A nanobody against an archaeal ArnR1-like winged helix-turn-helix protein

The starting design is a nanobody that sits against a mostly helical surface of an archaeal ArnR1-like winged helix-turn-helix domain-containing protein, using all three CDR loops and part of its framework.

Target sequence: MMTDWDNISFIVRNKNRRAVFEALENPKTPTNLSEELKINIGFVSNLLIELQERKMIECLSPNEKRNRFYKVTKEGKKIKQLIKKQLFK

Starting nanobody: QVQLQESGGGLVQPGGSLRLSCAASGSDLKNYFNGWYRQPPGKQREWVATILNKKGTDYADSVKGRFAISRDNAKNTVYLQMNDLKPEDTAVYYCNAFYGFRDSWGQGTQVTVSS

Folding the sequences together gives this model.
Amino acid sequence: MMTDWDNISFIVRNKNRRAVFEALENPKTPTNLSEELKINIGFVSNLLIELQERKMIECLSPNEKRNRFYKVTKEGKKIKQLIKKQLFK
Amino acid sequence: QVQLQESGGGLVQPGGSLRLSCAASGSDLKNYFNGWYRQPPGKQREWVATILNKKGTDYADSVKGRFAISRDNAKNTVYLQMNDLKPEDTAVYYCNAFYGFRDSWGQGTQVTVSS
């Protein structure tokens, strides 16, 4: 089972992963994220797969092949808050 | 904004050890996630280790058991102890401080492992 620390470390250690995770304050597509963050869309797609596998994000339209929106899950919001609170202790 | 300066790099033979230091000014490192990253010749910068606190550390698989990250809050300094060095550890090593989804980086220190 993944601990909170495991998920925090996973996100923090990769600059682009933390940028994608932060940018998902609202649901966005891989294209939205690629354009906003100036990150190659293929690399964005891989980061989204990794975050989804950890249940940090979820796809709102799992049956769509294009324009799939992703959002941060309840667990992902918890992890985001822990990242912020740990830096303020 | 925190400012970071790495030191302790150099030339070492395989099997040798080095300790890198990252001294911080402008803010206390205890309020940050701190990390070490490295850029091997001709390759992209890659993650090496992260520390939040004494119990919150993590390492890349390639360095587990050989490298240890630590932080001395009184000296406002993060360390990377590197043991059993290998030629593939040759890289410029960068210190990182992460706060509020923003990064601060040092200038880097060269580590060369050569027989």
């Amino acid at each position: 089972m993944m601990t909170d620390w495991d998920n925090i470390s996973f996100i923090v250690r990769n600059k682009n992963r933390r940028a994608v995770f932060e940018a998902l304050e609202n649901p966005k597509t891989p294209t939205n994220l690629s354009e906003e963050l100036k990150i190659n869309i293929g690399f964005v797609s891989n980061l989204l797969i990794e975050l989804q596998e950890r249940k940090m994000i979820e796809c709102l339209s799992p049956n769509e092949k294009r324009n799939r929106f992703y959002k941060v899950t309840k667990e992902g919001k918890k992890i985001k808050q822990l990242i912020k609170k740990q830096l303020f202790k | 904004q925190v400012q970071l300066q790495e030191s302790g790099g150099g030339l070492v033979q395989p099997g040798g050890s080095l300790r890198l230091s990252c001294a911080a000014s402008g803010s206390d490192l205890k309020n940050y996630f701190n990390g070490w990253y490295r850029q091997p010749p001709g390759k992209q910068r890659e993650w090496v280790a992260t520390i939040l606190n004494k119990k919150g550390t993590d390492y890349a698989d390639s360095v587990k058991g050989r490298f240890a990250i630590s932080r001395d809050n009184a000296k406002n300094t993060v360390y990377l102890q590197m043991n059993d060095l290998k030629p593939e550890d040759t890289a410029v090593y960068y210190c990182n401080a992460f706060y509020g989804f923003r990064d601060s980086w040092g200038q880097g220190t060269q580590v060369t492992v050569s027989s």

In CDR1, Phe33 lies against the target's Ile8, Val12, Ile83, Gln86 and Leu87. CDR2 runs past target Trp5 and Ser9, framework residues Tyr37 and Trp47 meet target Arg13, and CDR3 reaches from target Arg18 across to the C-terminal helix. Numbering is sequential along each chain and follows no antibody scheme. Every structure and binding effect described here is computed, not measured. Each mutant is compared with the template, the best design so far, from which it is made.

Phe98Leu shrinks a CDR3 side chain that rests on target Val12 and Arg18. The mutant ranks higher and becomes the template. Leucine keeps both neighbours, and its backbone now hydrogen bonds to target Gln86, so the smaller residue may let the loop settle more comfortably.

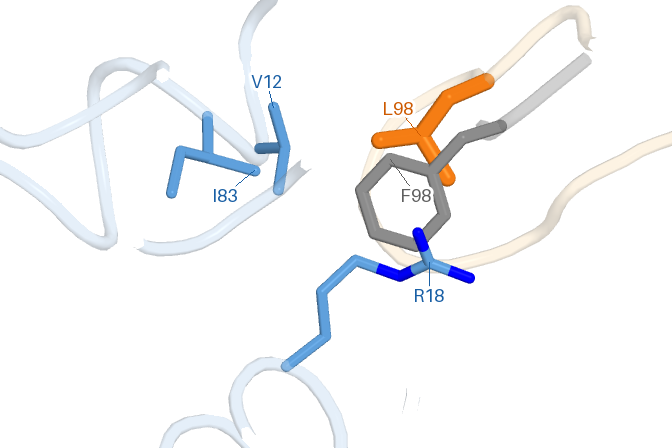
Phe98Leu, with the old side chain in gray, the new one in orange and target Val12, Arg18 and Ile83 in blue. The close-ups each come from a single predicted structure, whose polar contacts are dashed; some don't hold up in repeat predictions, and the text doesn't count them.

Phe33Ser removes the CDR1 ring that, in this template, contacts target Ile8, Val12, Ile83 and Gln86. Computed binding goes down sharply, and Phe33 stays. The mutant cannot be placed reliably on the target, presumably because a small polar residue leaves this largely hydrophobic patch uncovered.

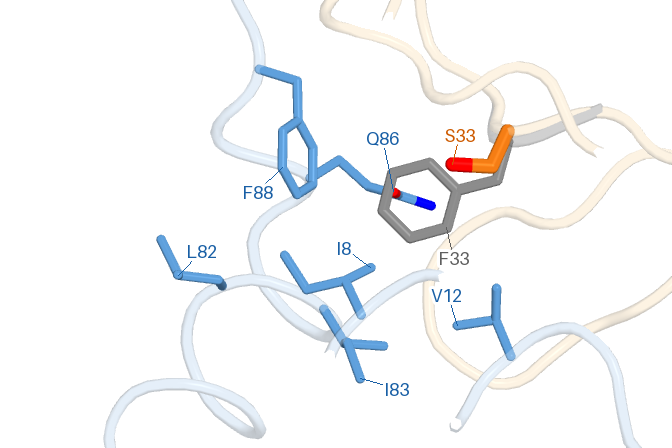
Phe33Ser laid onto the template's pose, with target residues including Ile8, Val12, Ile83 and Gln86.

Tyr99Arg puts a positive charge in CDR3, where the tyrosine leans on target Gln86. Predicted affinity is essentially unchanged, and the template is kept. Arginine only grazes Gln86, which suggests that the ring's contact there contributes little.

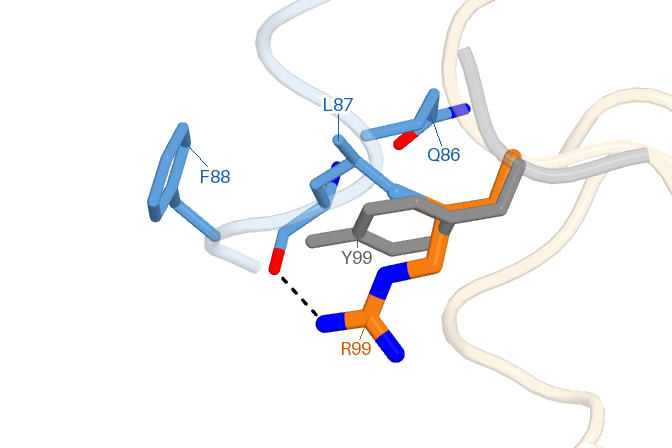
Tyr99Arg beside target Gln86, Leu87 and Phe88.

Gly56Asn adds a side chain at a CDR2 position with no persistent target contact. The mutation is expected to enhance affinity and is carried forward. Asn56 lies against target Trp5, and the backbone of binder Thr57 regains a hydrogen bond to Trp5 seen in the starting design. A better hold on the tryptophan probably outweighs the lost contact between binder Leu52 and target Ile8.

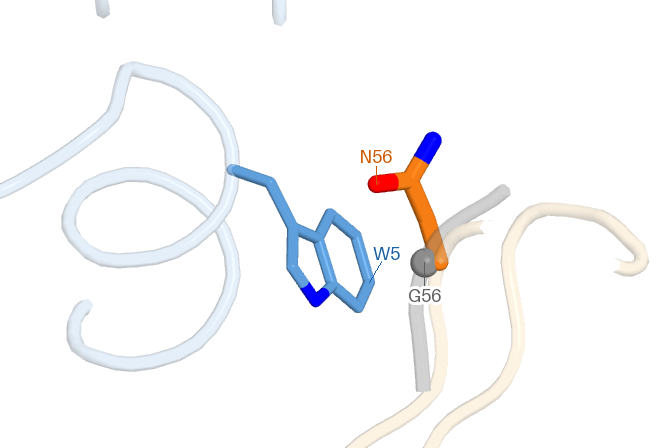
Gly56Asn next to target Trp5.

Asp103Glu lengthens the CDR3 acid that forms a salt bridge with target Arg18. The predicted effect is neutral, so the template stands. Glutamate keeps that bridge and also lies along target Lys15, pairing with its charge. The added attraction may be offset by the cost of desolvating and ordering flexible side chains.

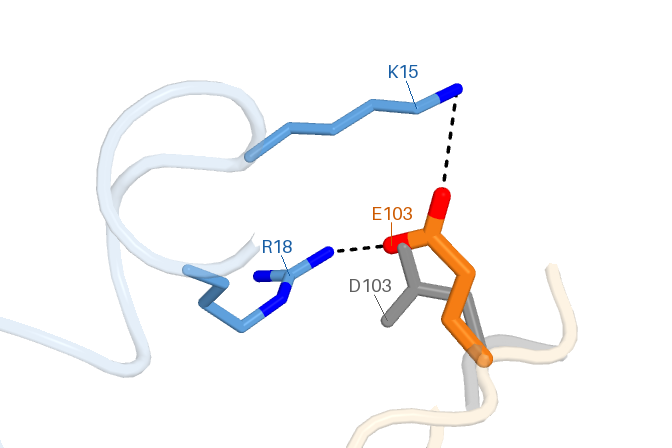
Asp103Glu with target Lys15 and Arg18.

Asp103Tyr exchanges the same acid, and its salt bridge to target Arg18, for a neutral aromatic residue. Computed binding goes up, and Tyr103 joins the template. It lies against target Lys15 and Arg18 and hydrogen bonds to the backbone of Val12, an anchor that may suit this site better than a charge pair. The loop adjusts too: binder Leu98 and Phe101 leave Arg18, the Gly100 backbone hydrogen bonds to it, and Leu98 reaches target Leu87. Elsewhere, binder Phe33 loses target Ile83, and binder Asp58 comes close to the like charge of target Asp6.

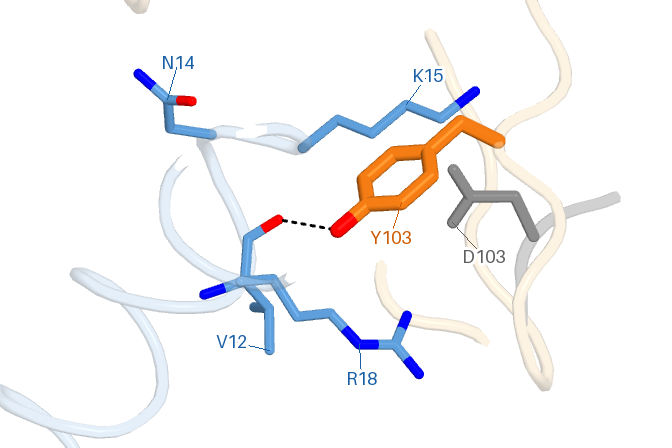
Asp103Tyr among target Val12, Asn14, Lys15 and Arg18.

Phe33Trp enlarges the ring now surrounded by target Trp5, Ile8, Val12, Gln86 and Leu87. This mutant ranks far lower and is dropped. Tryptophan keeps most of those neighbours, trading Gln86 for Ser9, while binder Leu98 loses its contact with Val12. The indole may be too bulky to share the patch with CDR3.

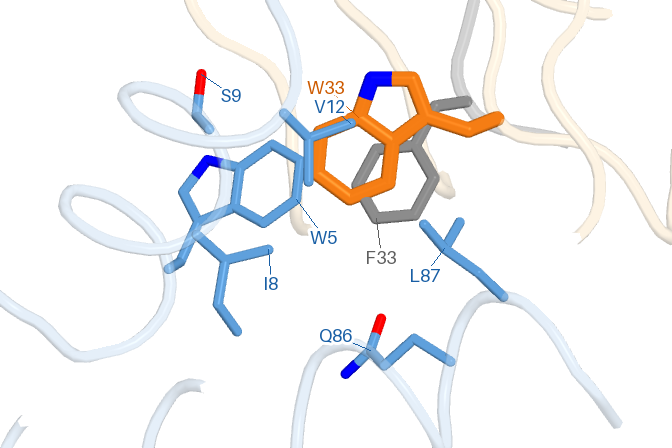
Phe33Trp with target Trp5, Ile8, Ser9, Val12, Gln86 and Leu87.

Leu98Ile/Tyr99His changes adjacent CDR3 residues: the leucine contacts target Val12 and Leu87, and the tyrosine just brushes Leu87 and Lys89. The pair is predicted to boost binding, and both mutations are kept. Ile98 retains only Val12, His99 hydrogen bonds to the backbone of target Lys89, and binder Tyr103 gains a hydrogen bond to target Arg18. These polar contacts could explain the gain, but neither mutation can be credited alone.

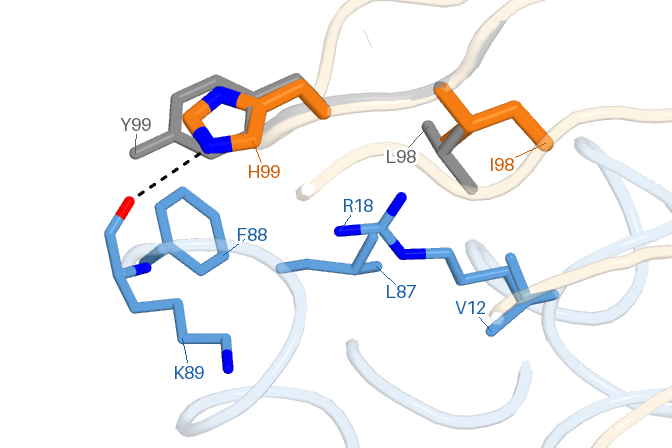
Leu98Ile/Tyr99His with target Val12, Arg18, Leu87, Phe88 and Lys89.

Tyr103Phe takes the hydroxyl off a residue that rests on target Lys15 and hydrogen bonds to Arg18 and the Val12 backbone. The predicted effect is strongly negative, and the tyrosine is retained. Phenylalanine touches target Arg13 and Lys15 but makes neither hydrogen bond, and binder His99 loses its bond to target Lys89. The hydroxyl thus seems to help position the whole loop.

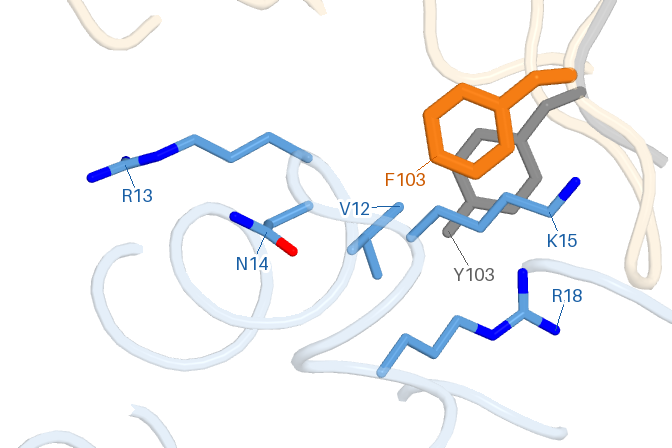
Tyr103Phe with target Val12, Arg13, Asn14, Lys15 and Arg18.

Tyr103His offers a smaller polar ring in place of the tyrosine spanning target Val12, Lys15 and Arg18. It is expected to reduce affinity greatly and is not adopted. Histidine keeps only the Lys15 contact, and the His99 bond goes again, although binder Phe101 picks up target Arg18 and Glu22. Imidazole can hydrogen bond, but it is probably too short to reach the tyrosine's partners.

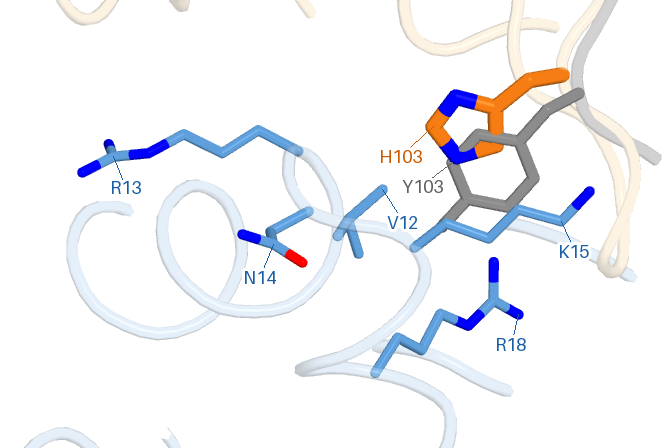
Tyr103His beside target Val12, Arg13, Asn14, Lys15 and Arg18.

Tyr103Asp returns the original acid to the site where tyrosine bonds to target Val12 and Arg18. The mutant ranks lower, leaving the template as it is. The salt bridge to Arg18 comes back, and binder Ile98 and Phe101 gather against that arginine, but His99 and Gly100 lose their hydrogen bonds to target Lys89 and Arg18, respectively. The charge pair apparently makes up for only part of the network around tyrosine.

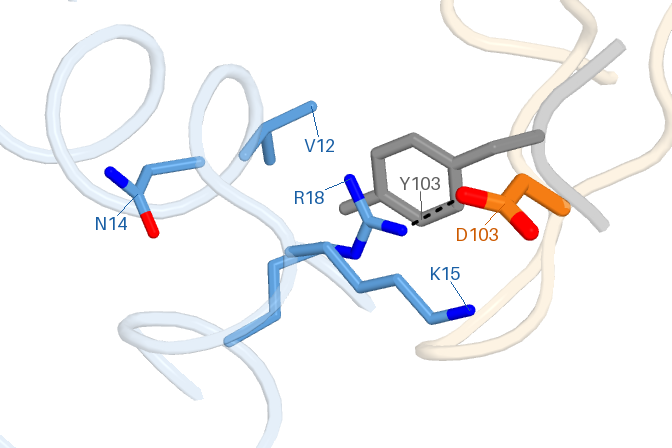
Tyr103Asp with target Val12, Asn14, Lys15 and Arg18.

Phe101Val trims a CDR3 ring that by now rests on target Phe88. Computed binding holds steady, and the template keeps Phe101. Valine reaches Phe88 as well, and binder Tyr103 adds packing against target Arg18, so an aromatic ring seems unnecessary here.

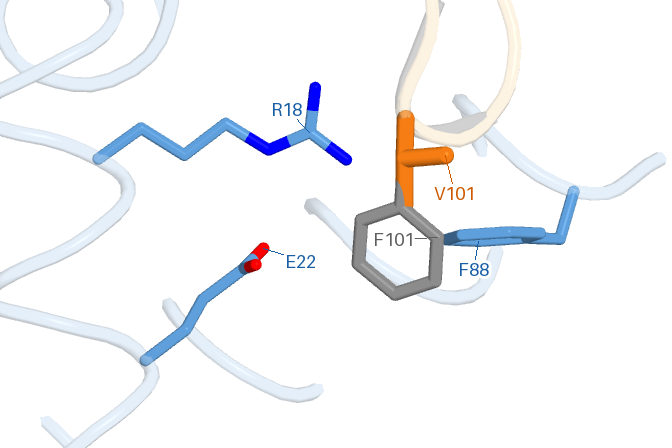
Phe101Val with target Arg18, Glu22 and Phe88.

Thr50Glu brings a longer, charged side chain to a CDR2 position touching target Trp5. This is predicted to diminish binding severely, so threonine stays. Glu50 hydrogen bonds to target Ser9, while binder Asp58 loses its own bond to Ser9 and its packing against Ser9 and Trp5. The glutamate appears to displace Asp58, and crowding two acids together may add to the cost.

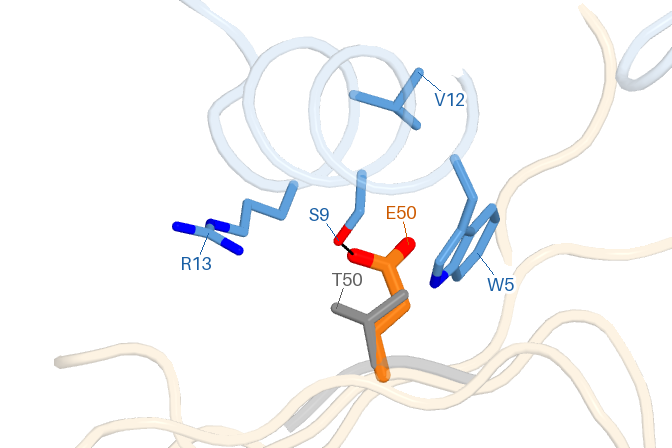
Thr50Glu among target Trp5, Ser9, Val12 and Arg13.

Asp58Gly deletes a CDR2 side chain that touches target Trp5, hydrogen bonds to Ser9 and forms a salt bridge with Arg13, while sitting near the negative Asp6. Computed binding goes down, and the mutation is discarded. Glycine makes only glancing contact with Trp5, and binder Phe33 shifts from target Ile8 toward Ser9. The aspartate's interactions seem worth more than any relief from repulsion.

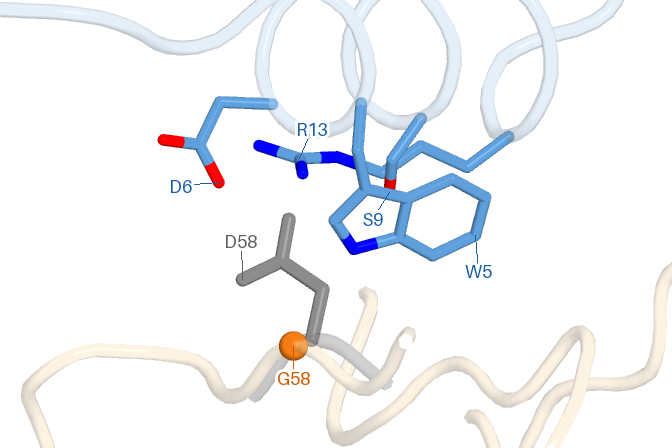
Asp58Gly with target Trp5, Asp6, Ser9 and Arg13.

Asn56Ile makes the CDR2 residue lying on target Trp5 hydrophobic and branched. The mutant ranks much lower, and Asn56 remains. Isoleucine still touches Trp5, but binder Thr57 loses its backbone hydrogen bond to that residue and Asp58 no longer rests against it. Glycine and asparagine both tolerate backbone conformations that isoleucine disfavors, so the shape of the loop may be the issue.

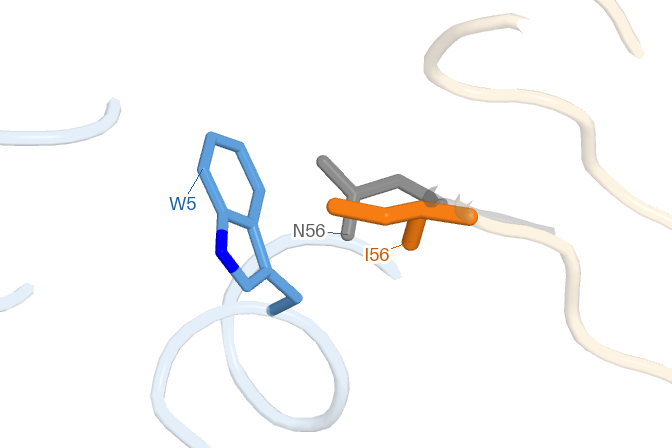
Asn56Ile next to target Trp5.

Tyr103Glu sets the longer acid where tyrosine contacts target Lys15 and bonds to Val12 and Arg18. A large drop in affinity is predicted, and the template is unchanged. Glutamate forms salt bridges with Lys15 and Arg18, but the Val12 bond disappears, as do those from binder His99 to target Lys89 and from Gly100 to Arg18. Charge again seems a poor substitute, though the contacts do not explain why glutamate costs more than aspartate here when the two were level earlier.

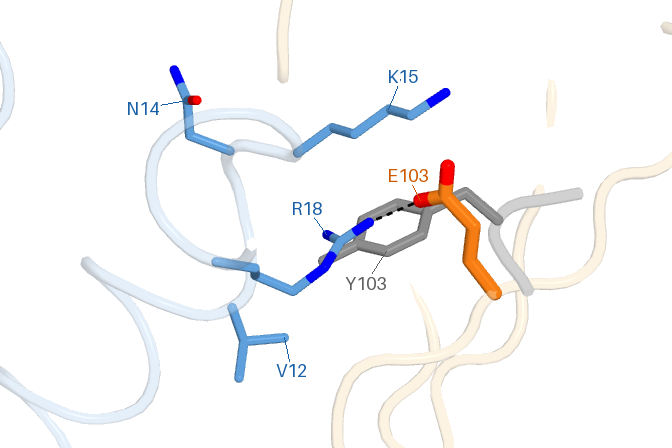
Tyr103Glu with target Val12, Asn14, Lys15 and Arg18.

Phe33Asn substitutes an amide for the ring amid target Trp5, Ile8, Val12, Gln86 and Leu87. The predicted effect is heavily negative, and phenylalanine is kept. As with serine, no dependable binding arrangement emerges, consistent with a patch that needs a sizeable nonpolar partner.

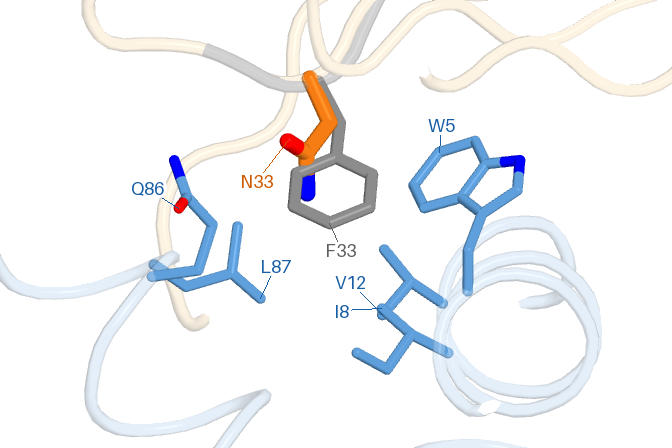
Phe33Asn laid onto the template's pose, with target Trp5, Ile8, Val12, Gln86 and Leu87.

Leu52Pro replaces the CDR2 leucine that touches both target Trp5 and Gln86. Computed binding falls steeply, and the mutant is set aside. Its position on the target is too uncertain to read contacts from. Proline probably removes useful packing and, with its constrained backbone, may also distort CDR2.

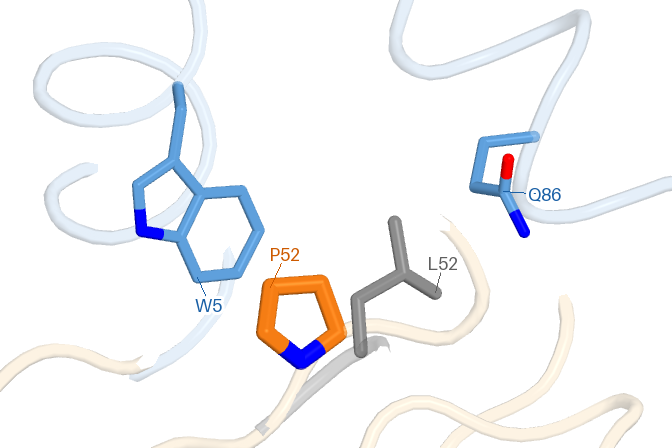
Leu52Pro laid onto the template's pose, with target Trp5 and Gln86.

The best design overall is Gly56Asn/Phe98Ile/Tyr99His/Asp103Tyr. It ranks far higher than the start, and its interface is modelled with confidence.

Final nanobody: QVQLQESGGGLVQPGGSLRLSCAASGSDLKNYFNGWYRQPPGKQREWVATILNKKNTDYADSVKGRFAISRDNAKNTVYLQMNDLKPEDTAVYYCNAIHGFRYSWGQGTQVTVSS

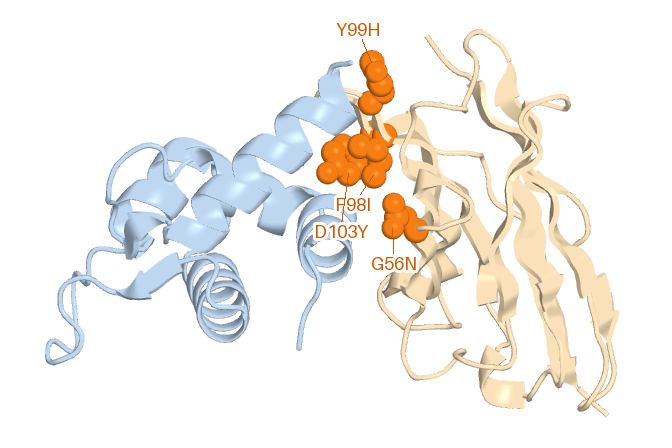
The whole final complex, with the target in pale blue, the nanobody in pale orange and side chains that differ from the start as orange spheres.

Against this target, the predictions favor a phenylalanine at binder position 33, covering the hydrophobic patch around target Ile8, Val12 and Leu87. They also favor tyrosine at 103, with its ring on target Lys15 and its hydroxyl available to Arg18 and the Val12 backbone. In CDR2, they prefer Thr50, Leu52 and Asn56 clustered around target Trp5, with the Thr57 backbone bonded to it and Asp58 engaging target Ser9 and Arg13. In CDR3, an aliphatic residue at 98 suits target Val12, best as isoleucine paired with His99, while position 101 accepts either phenylalanine or valine.

The changes to avoid, by these predictions, are small polar residues or tryptophan at 33, glutamate at 50, proline at 52, isoleucine at 56 and loss of the side chain at 58. At 103, neither phenylalanine, histidine nor an acid matches tyrosine, even though the target's nearby lysine and arginine offer salt bridges.